# A nanobody against a Bacteroidota single-stranded DNA-binding protein

The starting design is a nanobody that lies against the β-strands of a single-stranded DNA-binding protein from Bacteroidota, using its CDR loops and part of its framework. Nothing here is measured in the lab: structures are predicted, and each effect is judged from the computed interface.

Target sequence: MEIIGRVTKDAQVRKLKDGRELVAFSIAINDHYKTKSGEKREETTYINCSYWVNVKAAELIRKGGIVSLFGRIGLNAYKSMDGDFHAHLTFHVNAFKVIAQQKKGTAKEYQPVSAGADNDDLPF

Starting nanobody: QVQLVESGGGLVQAGGSLRLSCAASGSISSFSVTGWYRQAPGKQRELVAAITRSGNTYYADSVKGRFTLSRDNAKNTVYLQMNSLKPEDTAVYYCNVFSSRDYWGQGTQVTVSS

Folding the sequences together gives this model.
Amino acid sequence: MEIIGRVTKDAQVRKLKDGRELVAFSIAINDHYKTKSGEKREETTYINCSYWVNVKAAELIRKGGIVSLFGRIGLNAYKSMDGDFHAHLTFHVNAFKVIAQQKKGTAKEYQPVSAGADNDDLPF
Amino acid sequence: QVQLVESGGGLVQAGGSLRLSCAASGSISSFSVTGWYRQAPGKQRELVAAITRSGNTYYADSVKGRFTLSRDNAKNTVYLQMNSLKPEDTAVYYCNVFSSRDYWGQGTQVTVSS
């Protein structure tokens, strides 16, 4: 399964108690459409992503970047102790490409990254 | 190796339409993304739109609702339908296939006159 989205915050390396590390990040997928009546609508879906292959990916997955992800979508659903239901979309990332980067700083500049990823650190 | 053939650029009046084509040949991994990028004089190259092999798309905010990506997997070709063109859309448009590495087309000029 392939998805494209905007990275919402810089990716973080998380260390598990068994010593394994993963890259955690979230993406936003914006959907723009018109209703039958012609009204413009925008919907945003957030997906919590995990990448287990190489922690150096965190250096490439930056806030505002546009990423193409290959992997498996999932749902984490649970009932909290106070009785509320919670659900989060998840995505297990097998491979990724950074297809654009936002230049870090003050401007809303959009700078594409042609290479995207380090060959040593990617599954392809 | 991947070879890209771009076509469809040209001169058009504001409000007009153009369709760009990017035909890819050679060995392409099952995970690839085709993107259209553009660069106006004196500006940085920007991502316009991208499409996965399965047909999932991304559009820059400046082109949403006006530009539409499609692909023909049998021909390994991606199309960018550009409608309601504005002078601000004037740029050299580049096709990129992001596979095991980046492959770039030669660029095609799109000029939108007011």

Residues are numbered sequentially along each chain, without an antibody numbering scheme. In the binder's CDR2, Thr52, Arg53, Ser54 and Asn56 hydrogen-bond to target Glu2, while Tyr58 covers target Ile4 and Ile66. In CDR1, Phe31 lies across a patch including target Ser68, Phe70 and Lys97, and Val33 also meets Ser68. CDR3 sets Phe98 against target Lys97 and Ile99. From the framework, Leu47 rests on target Ile66, Ile99 and Ala100, and Tyr37 hydrogen-bonds to the Ile99 backbone.

Each trial modifies the reference, meaning the best design so far, and is compared with it.

## Trial 1: positions 52, 98, 99 and 102

The replacements Thr52 to Ile, Phe98 to Leu, Ser99 to Tyr and Asp102 to Glu give a large predicted loss. Isoleucine lacks the hydroxyl that Thr52 offers target Glu2, and leucine has less surface than Phe98 to lay over target Lys97 and Ile99. Either could matter, but the variant cannot be placed reliably, so its contacts are unknown.

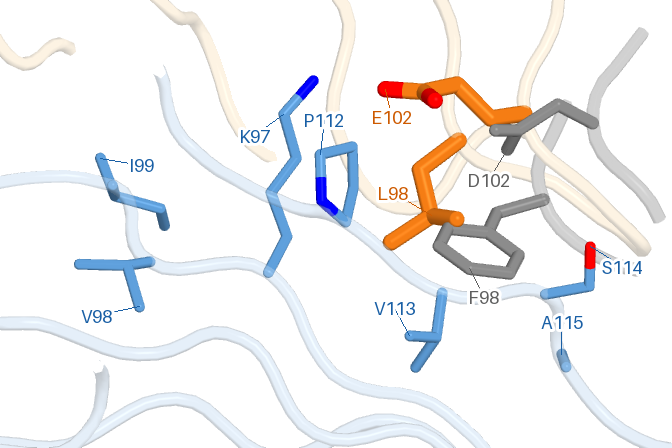
Phe98 to Leu and Asp102 to Glu near target Lys97, Ile99 and Val113, with old side chains gray, new ones orange and target residues blue. Here and below, any dashes link polar atoms that lie close in one sampled model; the discussion ignores those that don't recur across predictions.

## Trial 2: positions 31 and 50

With Phe31 to Tyr and Ala50 to Trp, the design ranks far lower. No dependable pose emerges. Ala50 in CDR2 only grazes target Ile4 and Ile99, and the space there may be too small for an indole. The hydroxyl added at position 31 could also disturb that ring's broad packing.

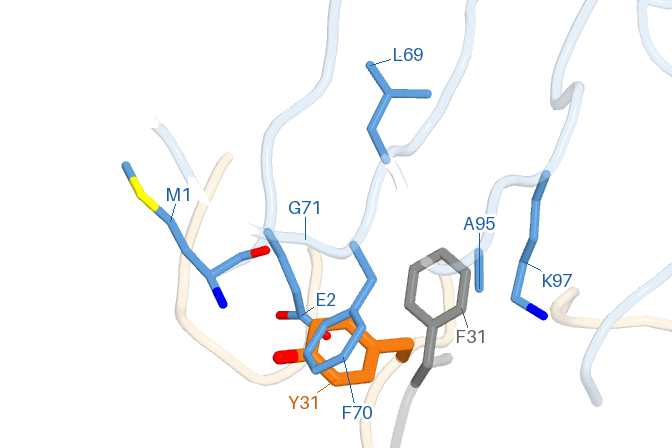
Phe31 to Tyr, overlaid on the reference pose, among target Glu2, Phe70, Ala95 and Lys97.

## Trial 3: positions 33, 54 and 99

Changing Val33 to Gln, Ser54 to Asn and Ser99 to Leu sharply reduces predicted binding. In the reference, Val33 touches target Ser68, Ser54 hydrogen-bonds to target Glu2, and the Ser99 backbone bonds to target Lys97. The longer amides may fit poorly in those close quarters, though the modelled complex is too uncertain to tell.

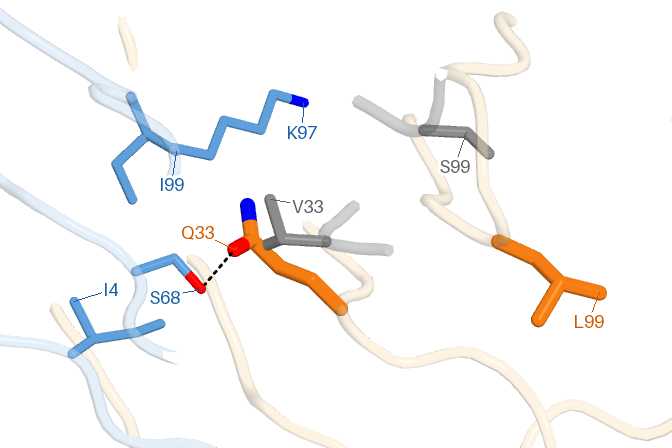
Val33 to Gln and Ser99 to Leu beside target Ile4, Ser68, Lys97 and Ile99.

## Trial 4: positions 52 and 55

Thr52 to Ser and Gly55 to Asn, both in CDR2, bring a predicted gain, and this design becomes the reference. Ser52 still lies against target Glu2 but gives up threonine's hydrogen bond to it and the contact with target Ile4. Position 55 has no lasting partner before or after. These contacts do not explain the gain, although the pose shifts, and the smaller serine may let the loop settle differently.

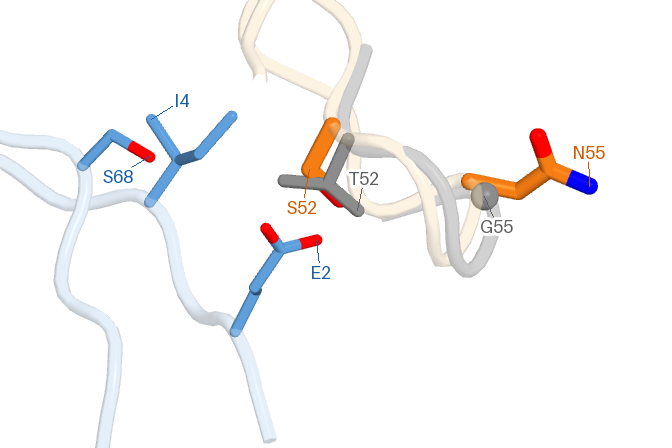
Thr52 to Ser and Gly55 to Asn with target Glu2, Ile4 and Ser68.

## Trial 5: positions 32 and 52

Ser32 to Phe with Ser52 to Val makes a much poorer predicted binder. Position 32 trades a backbone hydrogen bond to target Glu2 for packing against target Phe70, and Val52 touches target Ile4 as well as Glu2. As the binder shifts, its Arg53 gains a salt bridge to Glu2, but its Phe31 leaves target Glu2, Ser68 and Phe70. The new contacts apparently do not repay the rearrangement.

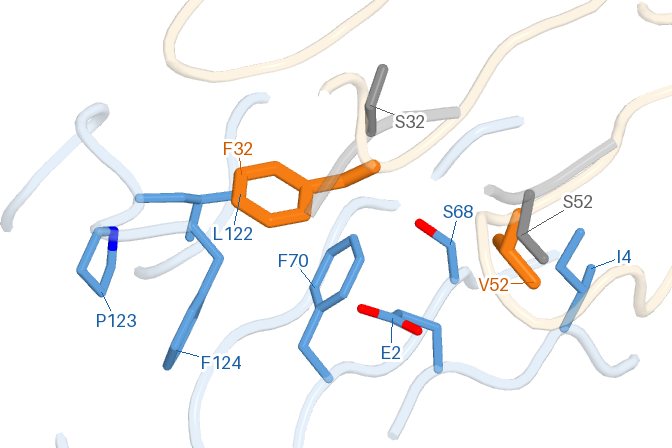
Ser32 to Phe and Ser52 to Val near target Glu2, Ile4 and Phe70, with the old binder overlaid on the new pose.

## Trial 6: positions 51, 52, 53 and 102

The variant with Ile51 to Leu, Ser52 to Leu, Arg53 to Phe and Asp102 to Gly ranks far lower. Its position on the target is unresolved. Leu52 and Phe53 would put hydrophobic bulk beside the charged target Glu2, and glycine cannot keep the reference's salt bridge from Asp102 to target Lys97.

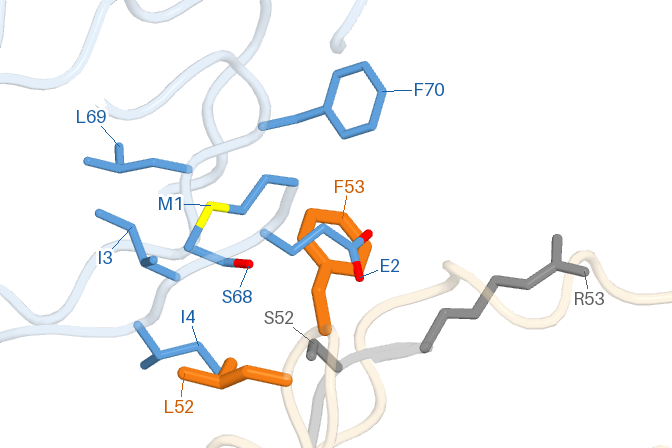
Ser52 to Leu and Arg53 to Phe, overlaid on the reference pose, near target Glu2, Ile4 and Phe70.

## Trial 7: positions 33 and 58

Val33 to Phe and Tyr58 to Ser are expected to give a much weaker binder. Phenylalanine may crowd target Ser68 where valine fits, while serine removes the ring covering target Ile4 and Ile66. With no trustworthy pose, both remain inferences.

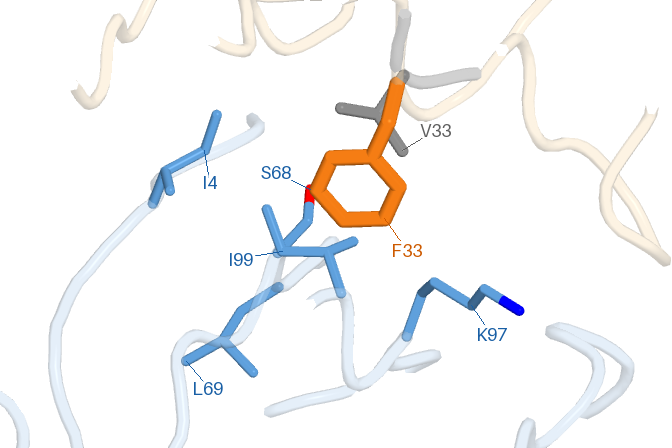
Val33 to Phe, overlaid on the reference pose, facing target Ile4, Ser68 and Lys97.

## Trial 8: positions 31, 33, 34 and 53

Phe31 to Leu, Val33 to Leu, Thr34 to Ser and Arg53 to Ser improve predicted binding, and all four are carried forward. In a shifted pose, Leu33 reaches beyond target Ser68 to Ile4 and Lys97. Ser53 keeps the backbone hydrogen bond to target Glu2 and adds its hydroxyl, while binder Ser52 and Ser54 gain bonds to the Glu2 backbone. Position 34 remains out of contact.

Leu31 loses all of Phe31's steady packing, so that broad patch is dispensable here. Better filling at position 33 and a closer polar fit in CDR2 plausibly compensate, but no replacement can be credited alone.

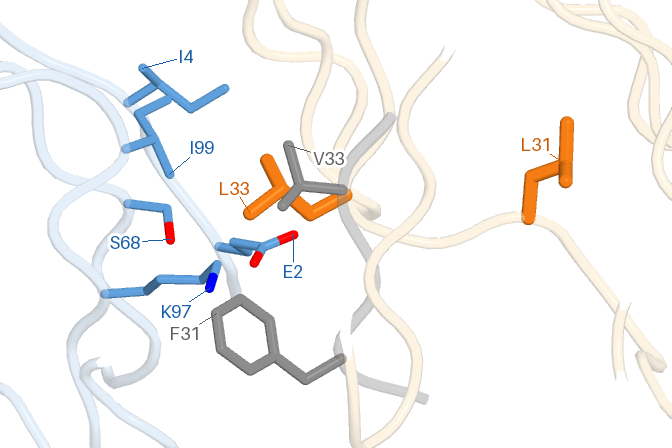
Phe31 to Leu and Val33 to Leu near target Ile4, Ser68 and Lys97, with the old binder overlaid on the new pose.

## Trial 9: positions 52 and 53

Ser52 to Lys and Ser53 to Thr produce a large predicted loss. Both serines hydrogen-bond to target Glu2 in the reference, whereas the variant finds no convincing placement. Lysine complements glutamate in charge, but it is probably too long for a position so near the target backbone.

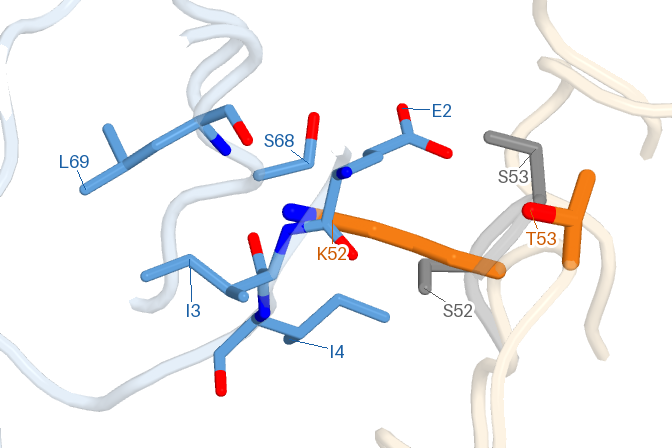
Ser52 to Lys and Ser53 to Thr, overlaid on the reference pose, along target Glu2, Ile3 and Ile4.

## Trial 10: positions 33, 34, 52 and 100

With Leu33 to Val, Ser34 to Met, Ser52 to Thr and Ser100 to Arg, predicted binding is greatly reduced. The pose is uncertain. Restoring the starting residues at 33 and 52 may undo the fit against target Ile4 and Glu2. Positions 34 and 100 have no regular target partners, but their larger side chains could disturb the loops.

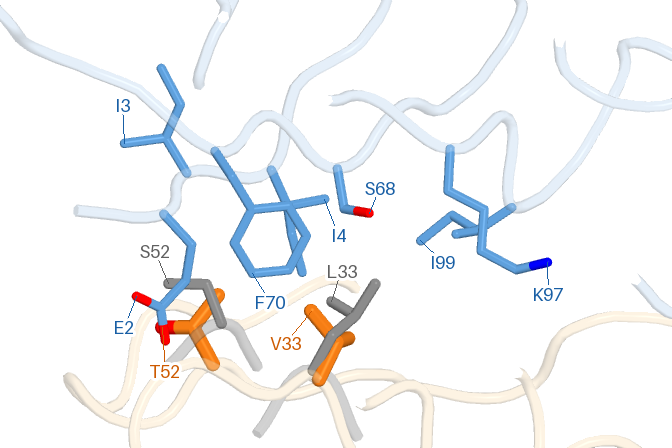
Leu33 to Val and Ser52 to Thr beside target Glu2, Ile4, Ser68 and Lys97.

## Trial 11: positions 33, 56, 58 and 101

Leu33 to Ala, Asn56 to Tyr, Tyr58 to His and Arg101 to Leu yield a far poorer predicted binder. Alanine is unlikely to span target Ile4, Ser68 and Lys97, and histidine is a smaller, more polar cover for target Ile4 and Ile66. Asn56 touches target Ile3, but without a reliable complex, what tyrosine does there is unknown.

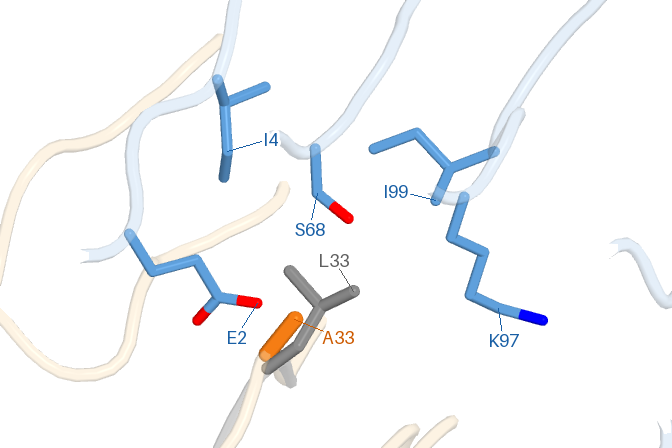
Leu33 to Ala, overlaid on the reference pose, opposite target Ile4, Ser68 and Lys97.

## Trial 12: positions 51, 53 and 58

After Ile51 to Gln, Ser53 to Leu and Tyr58 to Val, the design ranks much lower. Leu53 only brushes target Glu2, losing serine's hydrogen bonds, and in the shifted pose binder Ser52 also loses its bond to the Glu2 backbone. Val58 still meets target Ile4 and Ile66, and position 51 stays marginal, so the disrupted polar network is the likeliest cause.

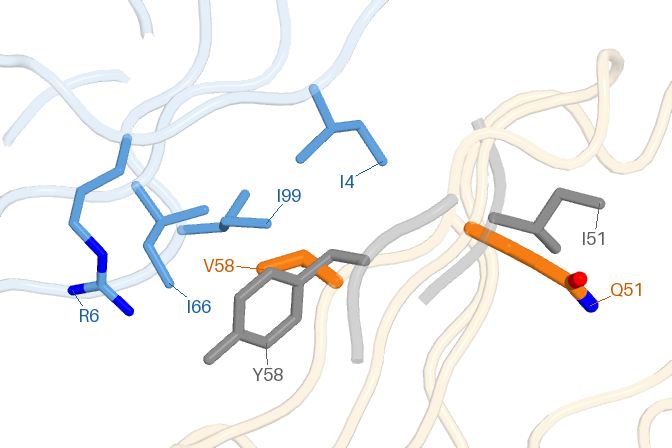
Tyr58 to Val and Ile51 to Gln with target Ile4, Arg6, Ile66 and Ile99.

## Trial 13: positions 51 and 52

Pairing Ile51 to Ser with Ser52 to Met causes a large predicted loss. No clear binding mode remains. Methionine cannot reproduce serine's hydrogen bond to the target Glu2 backbone. Ile51 hardly reaches target Ile4, but this position usually faces the nanobody core, so shrinking it may loosen CDR2.

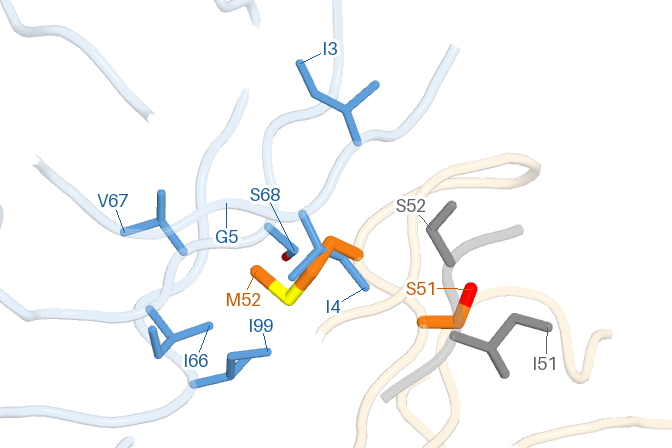
Ser52 to Met and Ile51 to Ser, overlaid on the reference pose, near target Ile3, Ile4 and Ile66.

## Trial 14: positions 56, 96 and 98

The design with Asn56 to Phe, Asn96 to Arg and Phe98 to Trp is expected to be a stronger binder and becomes the reference. Where Asn56 meets only target Ile3, Phe56 covers Met1, Ile3 and Ile29. Trp98 spans target Lys97 and Ile99, whereas Phe98 in the preceding reference rests on Lys97 alone. Position 96, previously out of contact, now skims Ile99. Binder Asp102 loses its salt bridge to Lys97, a cost that the added hydrophobic burial plausibly outweighs.

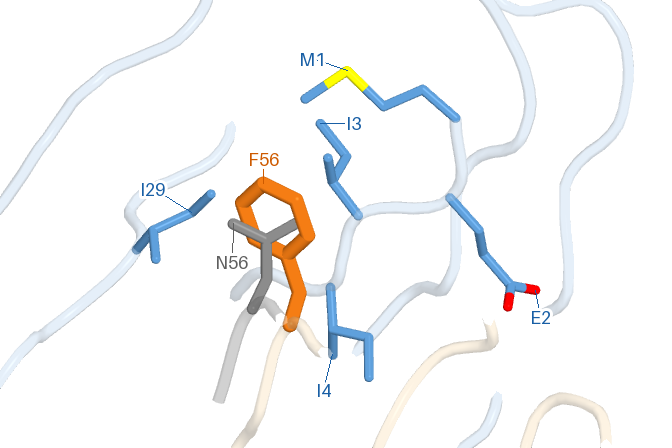
Asn56 to Phe beside target Met1, Ile3 and Ile29.

## Trial 15: positions 33, 50 and 53

Leu33 to Tyr, Ala50 to Asp and Ser53 to Tyr reduce predicted binding steeply. The variant has no well-defined pose. Judging from the reference, Asp50 would bring a charge beside the nonpolar target Ile4 and Ile99, Tyr33 could crowd target Ser68, and Tyr53 would probably hold its hydroxyl too far out for target Glu2.

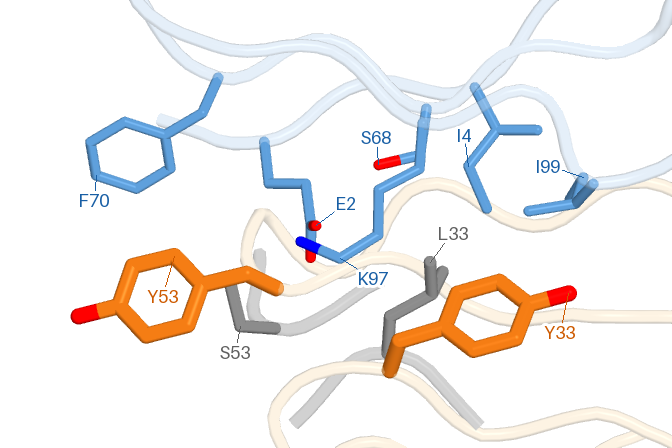
Leu33 to Tyr and Ser53 to Tyr, overlaid on the reference pose, around target Glu2, Ile4 and Ser68.

## Trial 16: positions 54, 56 and 98

Ser54 to Gly, Phe56 to Tyr and Trp98 to Tyr leave the design ranking far lower. Gly54 loses the hydrogen bond to the target Glu2 backbone and most of the packing there. Tyr56 keeps target Met1 and Ile3 but not Ile29, and Tyr98 keeps target Lys97 but not Ile99. Each replacement sheds contact, suggesting that aromatic rings are not interchangeable on these nonpolar patches, though the glycine may share responsibility.

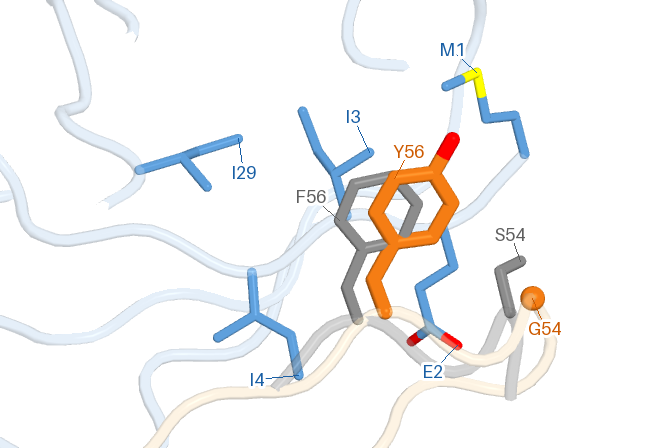
Phe56 to Tyr and Ser54 to Gly with target Met1, Glu2, Ile3 and Ile29.

## Trial 17: positions 33, 54 and 96

Combining Leu33 to Met, Ser54 to Tyr and Arg96 to Glu gives a much poorer predicted binder. It cannot be positioned with confidence. Tyrosine may not fit where Ser54 meets the target Glu2 backbone, and flexible methionine may pack less neatly than leucine against target Ile4 and Ser68. Arg96's faint contact says little about the charge reversal.

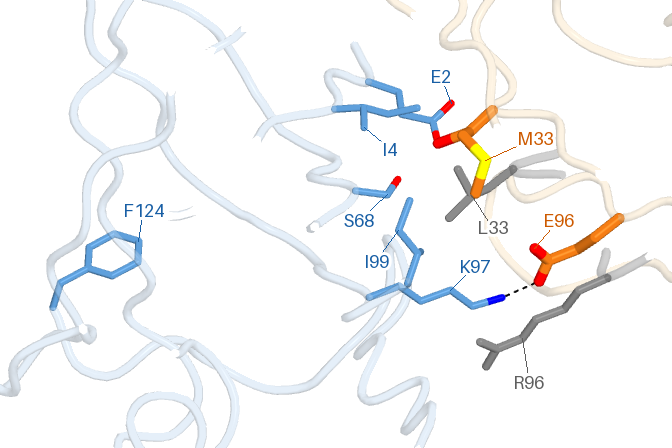
Leu33 to Met and Arg96 to Glu near target Ile4, Ser68, Lys97 and Ile99.

## Trial 18: positions 33 and 50

Leu33 to Lys with Ala50 to Leu is expected to make a far weaker binder. Lysine would bring a charge into leucine's place against target Glu2, Ile4 and Ser68, and Leu50 may overfill the gap by target Ile4 and Ile99. No credible pose is available to check either idea.

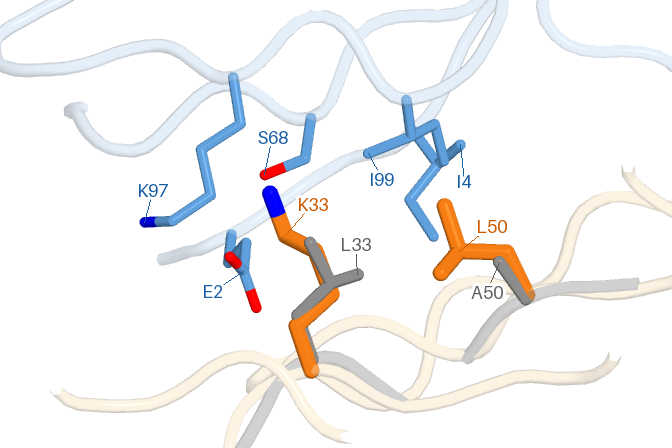
Leu33 to Lys and Ala50 to Leu, overlaid on the reference pose, facing target Glu2, Ile4, Ser68 and Ile99.

## The final design

The best design is the one from trial 14, which ranks far higher than the start. It carries Thr52 to Ser and Gly55 to Asn from trial 4; Phe31 to Leu, Val33 to Leu, Thr34 to Ser and Arg53 to Ser from trial 8; and Asn56 to Phe, Asn96 to Arg and Phe98 to Trp. Its interface is confidently predicted.

Final nanobody: QVQLVESGGGLVQAGGSLRLSCAASGSISSLSLSGWYRQAPGKQRELVAAISSSNFTYYADSVKGRFTLSRDNAKNTVYLQMNSLKPEDTAVYYCRVWSSRDYWGQGTQVTVSS

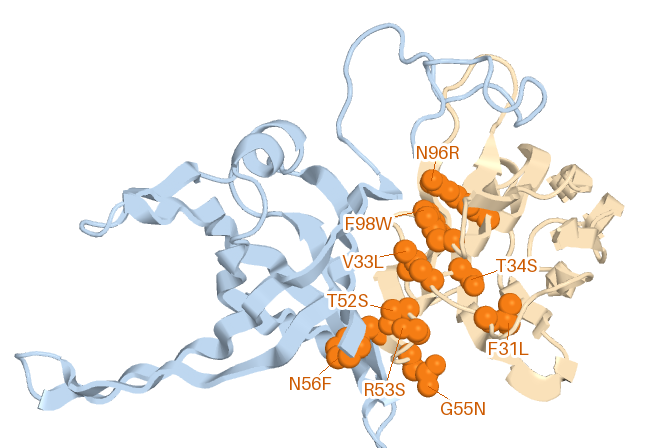
The whole final complex, with the target pale blue, the binder pale orange and side chains that differ from the start as orange spheres.

## What this target wants from a binder

The predictions favor small hydrogen-bonding residues around target Glu2, flanked by hydrophobic packing. Serines at binder positions 52, 53 and 54 engage the glutamate's side chain and backbone. Around them, Leu33 fits against target Ile4 and Ser68, Phe56 covers target Met1, Ile3 and Ile29, and Trp98 spans target Lys97 and Ile99. Binder Tyr58 lies over target Ile4 and Ile66 and hydrogen-bonds to target Arg6.

The framework, never varied here, completes the modelled interface: Tyr37 and Leu47 meet the strand around target Ile99, Asp61 forms a salt bridge with target Arg6, and Lys64 and Trp104 touch target His32 and Val113, respectively.

The predictions disfavor designs that replace those CDR2 serines, enlarge or charge Ala50, shrink Tyr58, put tyrosine at 56 or 98, or exchange Leu33 for something shorter, aromatic, charged or more flexible. Because every trial combines replacements, these preferences are inferred from patterns, and they are best supported at the repeatedly varied positions 33 and 52.